The target is a DUF3781 domain-containing protein from Prevotella.

Target sequence, possibly a single domain: MIIEKLCYTELVYDRINRKLGLHLSPHEIESFVSEIIESTDDAHIQKRGKNYYVTNDAAHVRIRVNSFKYGVITVDII

Starting nanobody, numbered sequentially along the chain: QVQLQESGGGLVQPGGSLRLSCAASGRTVSDYNKSWFRQAPGKEREFVAVAMGGGGGTFYADSVQGRFTVSRDDAKNTVYLQMNSLKPEDTAVYYCAIARRGFFDRGADYWGQGTQVTVSS

Backbone model:
Amino acid sequence: MIIEKLCYTELVYDRINRKLGLHLSPHEIESFVSEIIESTDDAHIQKRGKNYYVTNDAAHVRIRVNSFKYGVITVDII
Amino acid sequence: QVQLQESGGGLVQPGGSLRLSCAASGRTVSDYNKSWFRQAPGKEREFVAVAMGGGGGTFYADSVQGRFTVSRDDAKNTVYLQMNSLKPEDTAVYYCAIARRGFFDRGADYWGQGTQVTVSS
């Protein structure tokens, strides 16, 4: 559902790699984001203002997605 | 303090299989994400696979998806990498790394010494 609508800018790939400390390809990053969202219980997906916050405690990450255009904004380590 | 020891590397023919093990000692690290990285000669170290703590699942690099399986046995404080359908390009030193937060190359809390995997006729 959210996964089917996700979009990515060129800059967000670099941002996500910097945040994670990795050198994943764009495809691997998209797969990672999709896996995190799929494995996150709906109760831990919260809309706050203009953004969805997908919080996955097991992976220690939170993904921010714009709720209007479904653009992936960033991945944060929590 | 935690120490990691990899084992199971070796020489194998293309198409063959190997199972790597990484045993942690010092204290229980069942809550940690446990990752495999590899480094081939002349290349940067790259992510291979992670078994997330807390029942969080697994994630694989594209180059190994479908051929490698990461698993963990928290009672033995050990993570495994089953490598099937091995190719010459899988030749590398394989490193185990664990982190309480994430599965990051630069953010790993502990690293093993590495075990050599060579895939050659």
């Amino acid at each position: 559902m959210i996964i089917e609508k996700l979009c990515y800018t060129e800059l967000v790939y670099d941002r996500i790699n910097r945040k994670l400390g990795l050198h994943l390809s764009p495809h691997e990053i998209e797969s990672f984001v999709s896996e995190i969202i799929e494995s996150t219980d709906d109760a831990h997906i919260q809309k706050r203002g203009k953004n969805y916050y997908v919080t996955n405690d097991a992976a220690h990450v939170r993904i921010r997605v714009n709720s209007f255009k479904y653009g992936v904004i960033t991945v944060d380590i929590i | 303090q935690v120490q990691l020891q990899e084992s199971g590397g070796g020489l194998v023919q293309p198409g063959g299989s190997l199972r790597l093990s990484c045993a942690a000692s010092g204290r229980t690290v069942s809550d940690y994400n446990k990752s495999w990285f590899r480094q081939a000669p002349g290349k940067e170290r790259e992510f291979v696979a992670v078994a997330m703590g807390g029942g969080g699942g697994t994630f694989y690099a594209d180059s190994v998806q479908g051929r490698f399986t990461v698993s963990r046995d928290d009672a033995k404080n050990t993570v495994y990498l089953q490598m099937n359908s091995l190719k010459p390009e899988d030749t590398a030193v394989y490193y185990c790394a664990i982190a309480r937060r994430g599965f990051f190359d630069r953010g790993a809390d502990y690293w093993g010494q590495g075990t050599q995997v060579t895939v050659s006729s």

All structures and effects on binding described here are computed predictions, not measurements.

## Candidate 1: N33->M and G57->F

Per the model, N33->M with G57->F probably enhances recognition of the target. In CDR1, N33 only grazes target A58, A59 and H60, whereas methionine rests against target I77. In CDR2, G57 has no stable partner, while phenylalanine lies against target F32, E35, I36 and A59, and the binder shifts. Burying this largely nonpolar helical surface plausibly helps, though this comparison cannot separate the mutations. The candidate becomes the template for further changes.

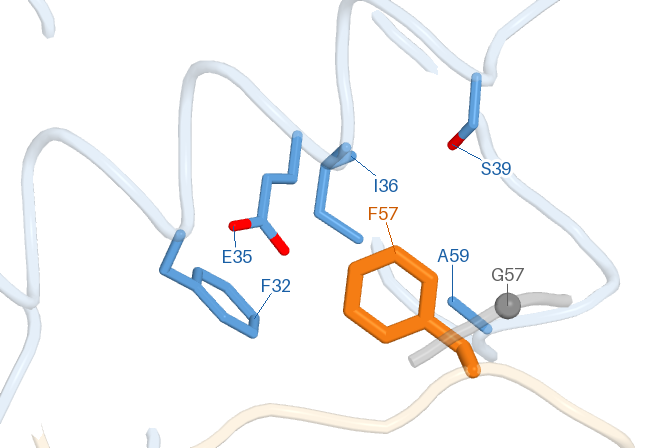
G57->F beside target F32, E35, I36, S39 and A59, with the old side chain gray, the new one orange and target residues blue. The close-ups each come from a single predicted structure, whose polar contacts are dashed; the description keeps to bonds found in a majority of the models.

## Candidate 2: F57->G and G107->Y

Carrying F57->G and G107->Y, the binder is predicted to attach less firmly. Position 57 gives up its packing against target F32, E35, I36 and A59, and the new CDR3 tyrosine merely brushes target K19, L20 and G21. The binder shifts, and its F103 loses a backbone hydrogen bond to target L20. The tyrosine apparently cannot make up for the missing ring, and the template stands.

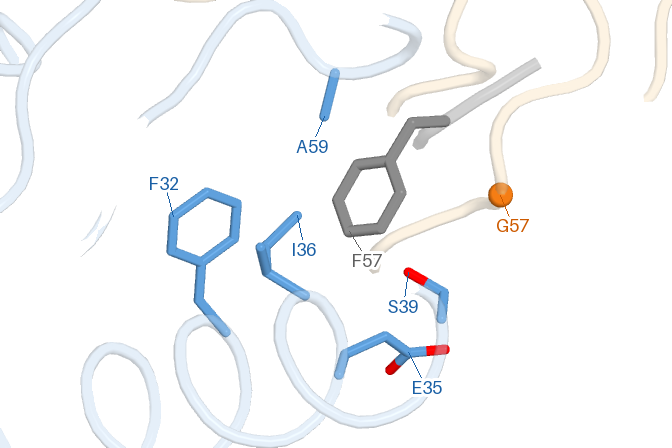
F57->G beside target F32, E35, I36, S39 and A59.

## Candidate 3: F59->L

Swapping in F59->L is expected to leave a much weaker binder. The CDR2 phenylalanine spans target L24, E28, S31, F32 and E35, while leucine reaches only L24 and F32. Hydrophobicity alone seems insufficient where a broad, flat ring can lie along the helix. The template keeps F59.

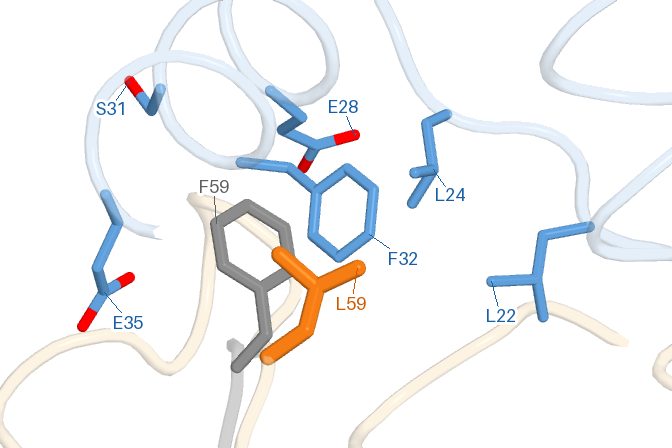
F59->L among target L22, L24, E28, S31, F32 and E35.

## Candidate 4: G54->R and F103->Y

Per the model, G54->R with F103->Y probably impairs recognition severely. The binder docks differently. Its position 54, formerly skimming target A58 and H60, now forms a salt bridge with target E38 and a backbone hydrogen bond to E35. In CDR3, F103 touches target G21 and L22 and bonds to the backbone of L20, but the tyrosine lands on target D41 and H44. Either added polar group could disfavor the earlier arrangement. Neither mutation is kept.

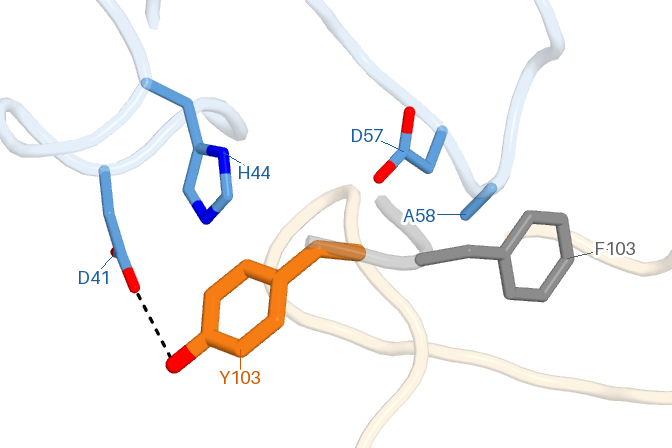
F103->Y with target D41, H44, D57 and A58, the old binder overlaid on the new pose.

## Candidate 5: M52->S

Carrying M52->S, the binder is predicted to attach more firmly. The CDR2 methionine leans on target F32, whereas serine sits against target A58. In the shifted pose, binder M33 trades target I77 for A59 and H60, and binder R100 gains a backbone hydrogen bond to H60, although binder F59 leaves target L24 and E28. A smaller side chain may let the loops settle better around target A58 to H60. This becomes the template.

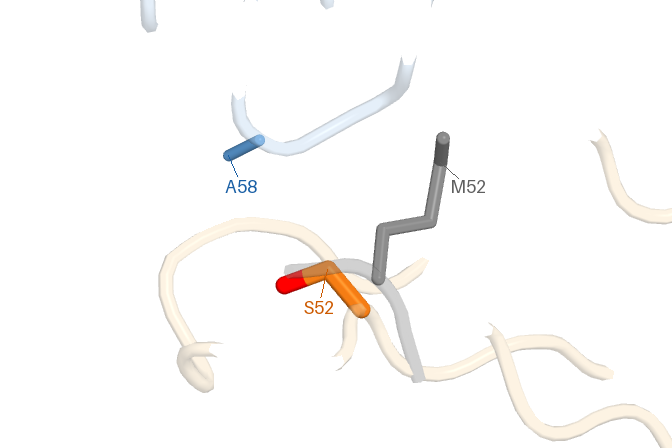
M52->S next to target A58, the old binder overlaid on the new pose.

## Candidate 6: S52->G and F59->W

Swapping in S52->G and F59->W is expected to weaken binding greatly. Glycine retains little of serine's contact with target A58. Tryptophan covers target L24, E28, F32 and E35, where phenylalanine meets S31 and F32, so wider coverage is no guarantee of improvement. The larger ring, a looser loop or both may be responsible. The template is unchanged.

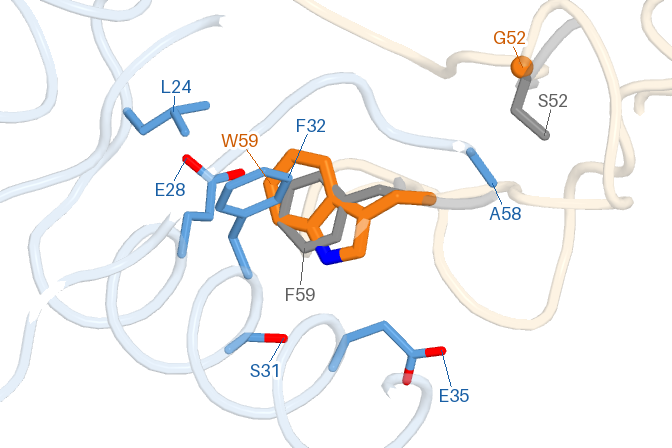
F59->W and S52->G with target L24, E28, S31, F32, E35 and A58.

## Candidate 7: F59->R and F104->W

Per the model, F59->R with F104->W probably impairs recognition sharply. In the template, binder F59 meets target S31 and F32, and binder F104 meets target L20, G21 and I77. The variant cannot be placed reliably, so its contacts are unknown. A charge beside target F32 or extra bulk in CDR3 could be at fault, and both mutations are dropped.

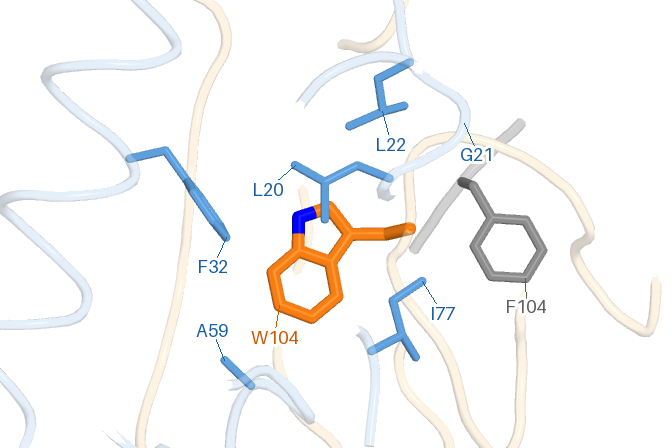
F104->W overlaid on the earlier design's pose, with target L20, G21, L22, F32, A59 and I77.

## Candidate 8: F57->E and R106->L

Carrying F57->E and R106->L, the binder is predicted to attach far less firmly. The mutations remove the ring lying on target F32, E35, I36 and A59 and the arginine that hydrogen-bonds to the backbone of target R18. No dependable arrangement emerges. Glutamate seems ill suited to a greasy patch bordered by an acid, but its effect is not isolated. The template stays.

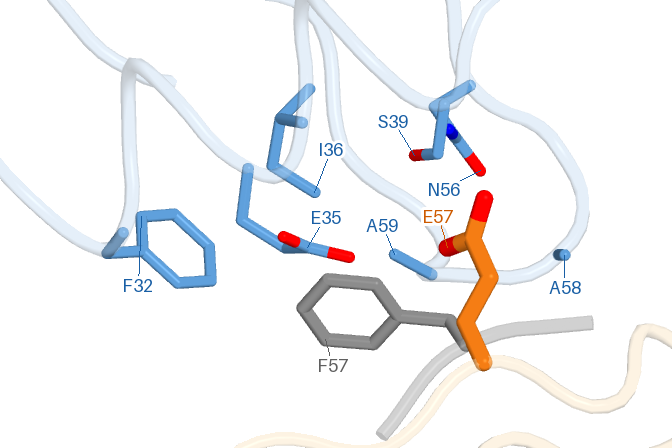
F57->E overlaid on the earlier design's pose, with target F32, E35, I36, S39, N56, A58 and A59.

## Candidate 9: S52->F

Swapping in S52->F is expected to give a much weaker binder. Where serine touches target A58, the ring reaches target F32, A59 and V61. The binder shifts, and its G55 gains a backbone hydrogen bond to target A58. However, binder M33 loses target A59 and H60, and binder R100 loses its bond to H60, undoing contacts that arrived with serine. As with methionine, bulk here appears to hinder the seating of neighboring loops. S52 remains.

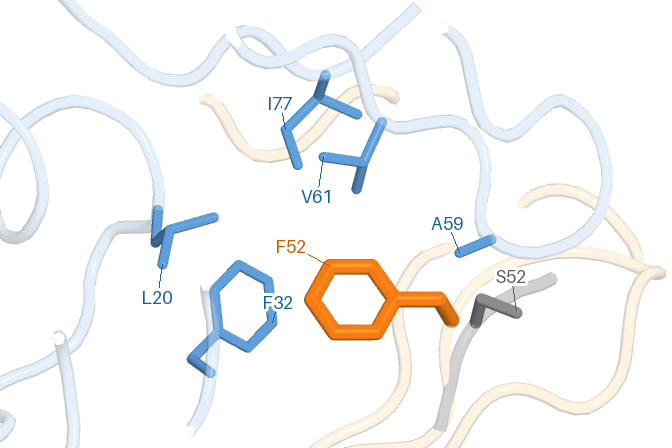
S52->F with target L20, F32, A59, V61 and I77, the old binder overlaid on the new pose.

## Candidate 10: S52->N and F59->H

Per the model, S52->N with F59->H probably damages recognition badly. Asparagine enlarges the residue facing target A58, and histidine makes the ring facing target S31 and F32 smaller and more polar. Either could matter, but the modelled complex is too uncertain to show how. Neither carries forward.

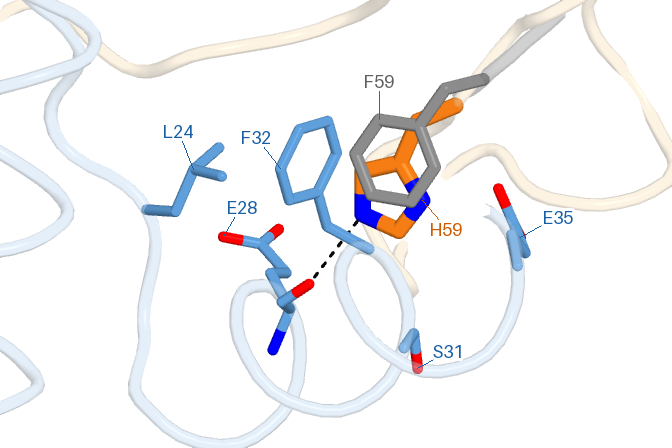
F59->H with target L24, E28, S31, F32 and E35.

## Candidate 11: D105->Y and R106->H

Carrying D105->Y and R106->H, the binder is predicted to attach about as firmly as the template. Position 105 keeps its hydrogen bond with target G21, which runs between backbones and so can survive a side-chain change. Histidine loses arginine's bond to target R18 and only skims target G21 and H23, while binder F57 slips off target E35. These CDR3 side chains seem peripheral, and the template is retained.

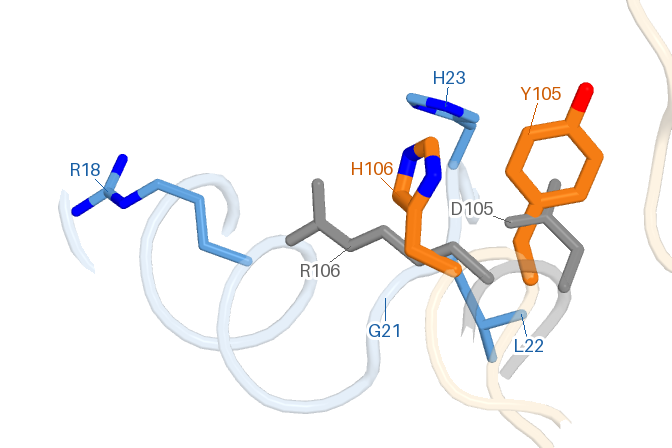
D105->Y and R106->H near target R18, G21, L22 and H23.

## Candidate 12: F59->S

Swapping in F59->S is expected to leave a far weaker binder. The ring against target S31 and F32 is gone, and the model finds no convincing placement. Together with the leucine result, this suggests that position 59 needs a substantial aromatic surface. The mutation is discarded.

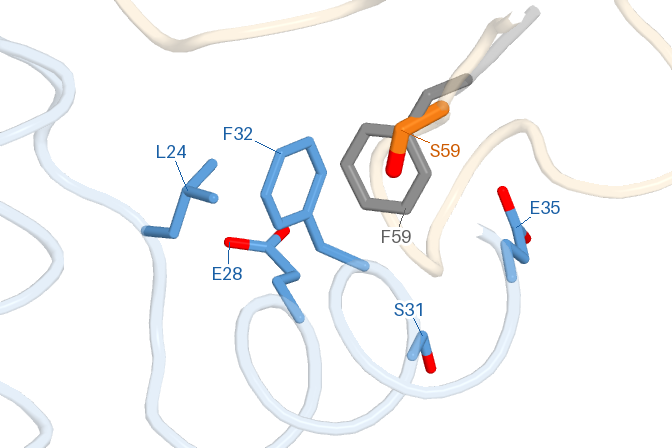
F59->S with target L24, E28, S31, F32 and E35.

## Candidate 13: G102->W and D105->G

Per the model, G102->W with D105->G probably enhances recognition. Binder G102 scarcely reaches target H60 and I77. Tryptophan nestles among target L20, L22, F32, V61 and I77 and hydrogen-bonds to the backbone of target A59, chemistry that suits a large nonpolar ring with an NH donor. Position 105 loses its bond to target G21.

Nearby, binder S52 exchanges packing on target A58 for a hydrogen bond to its backbone, and binder R101 gains bonds to target H60 and the backbone of I78. Filling the hydrophobic patch is the likeliest explanation, though neither mutation is tested alone. Both enter the template.

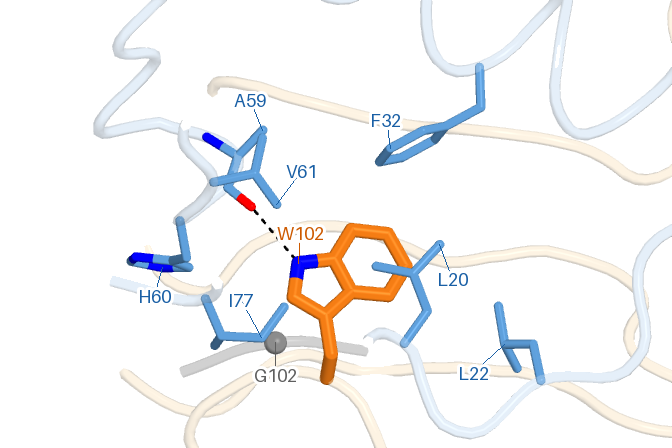
G102->W among target L20, L22, F32, A59, H60, V61 and I77.

## Candidate 14: F104->I

Carrying F104->I, the binder is predicted to hold the target with roughly equal firmness. In this template F104 lies against target R18 and K19, while isoleucine contacts target I77 instead. The exchange appears even, suggesting that this position does not require a ring. The template keeps F104.

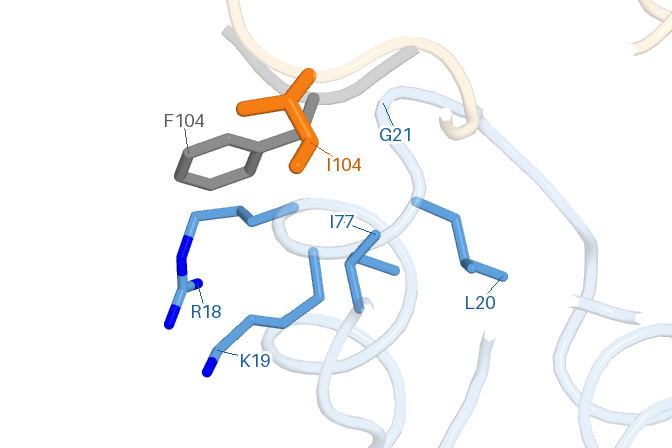
F104->I near target R18, K19, L20, G21 and I77.

## Candidate 15: F57->G

Swapping in F57->G is expected to weaken binding drastically. Without the ring on target F32, I36 and A59, the binder has no well-defined position. This single mutation isolates the importance of F57 in the current template, where it stays.

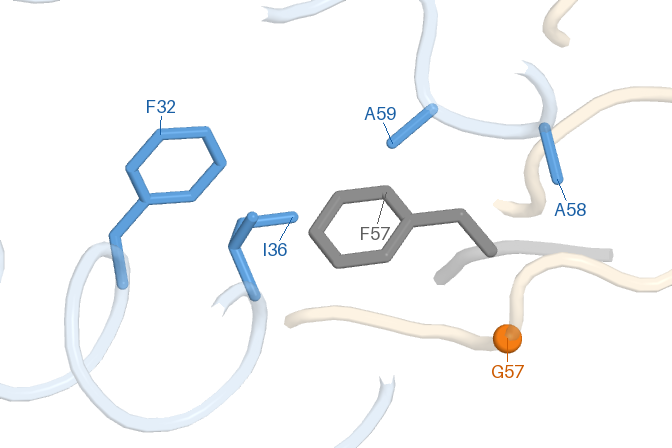
F57->G beside target F32, I36, A58 and A59.

## Candidate 16: G56->L and F57->M

Per the model, G56->L with F57->M probably impairs recognition greatly. Binder G56 hardly meets target A58, while F57 covers target F32, I36 and A59; the variant yields no trustworthy contacts to compare. Leucine may strain the glycine-rich loop, or flexible methionine may substitute poorly for a rigid ring. Neither is adopted.

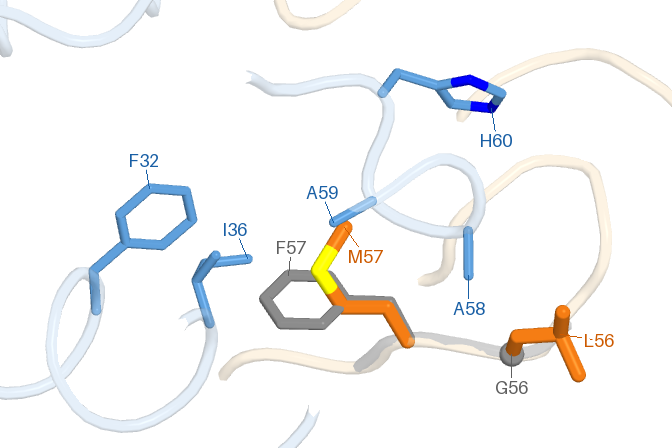
F57->M and G56->L overlaid on the earlier design's pose, with target F32, I36, A58, A59 and H60.

## Candidate 17: F57->L

Carrying F57->L, the binder is predicted to attach much less firmly. Leucine touches target E35, I36 and A59 but misses F32. Binder F59 also loses target E35, and binder R101 loses target H60. Aromatic contact with target F32 may be what steadies this region. The template is unchanged.

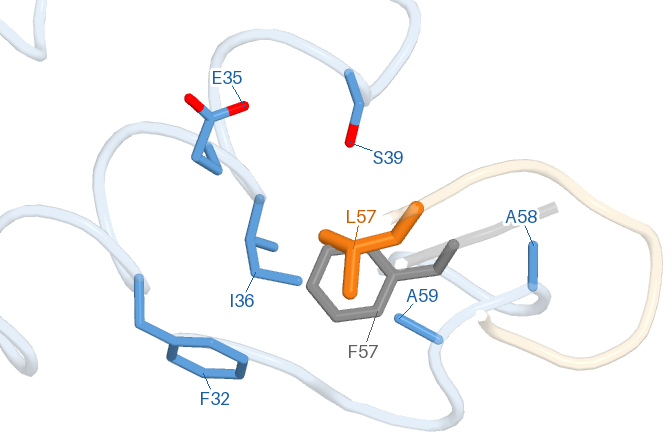
F57->L beside target F32, E35, I36, S39, A58 and A59.

## What the predictions favor

The best design is candidate 13, which carries N33->M, M52->S, G57->F, G102->W and D105->G. Its interface is modelled with confidence, and its predicted binding is far better than that of the starting nanobody.

Final sequence: QVQLQESGGGLVQPGGSLRLSCAASGRTVSDYMKSWFRQAPGKEREFVAVASGGGGFTFYADSVQGRFTVSRDDAKNTVYLQMNSLKPEDTAVYYCAIARRWFFGRGADYWGQGTQVTVSS

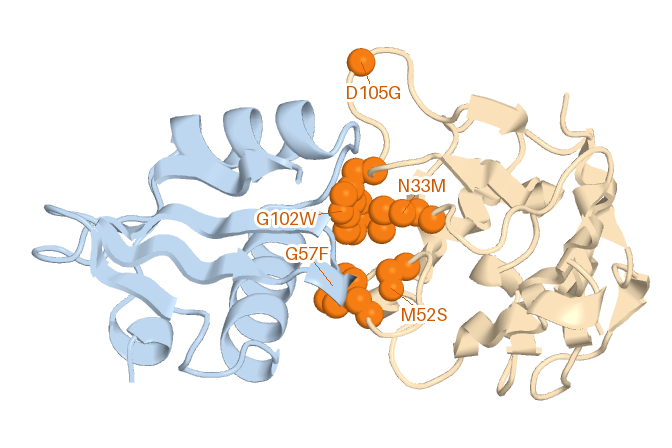
The final complex, with the target pale blue, the binder pale orange and side chains that differ from the start as orange spheres.

The predictions favor aromatic side chains gathered around target F32. Binder positions 57 and 59 have the strongest evidence: both prefer phenylalanine, and even leucine fares far worse. Tryptophan at 102 appears to suit the patch formed by target L20, L22, F32, V61 and I77, although it is tested only alongside G105. Position 52 does best with a small serine beside target A58.

Around this core, binder M33 and R101 engage target H60, binder F103 bonds to the backbone of target L20, and framework F37 and F47 cover target L22, though their individual contributions are untested. Binder positions 104 to 106 tolerate some substitutions. The predictions argue against bulk at 52 and against replacing either phenylalanine at 57 or 59, and they also disfavor pairing G54->R with F103->Y, which moves the binder into a different pose.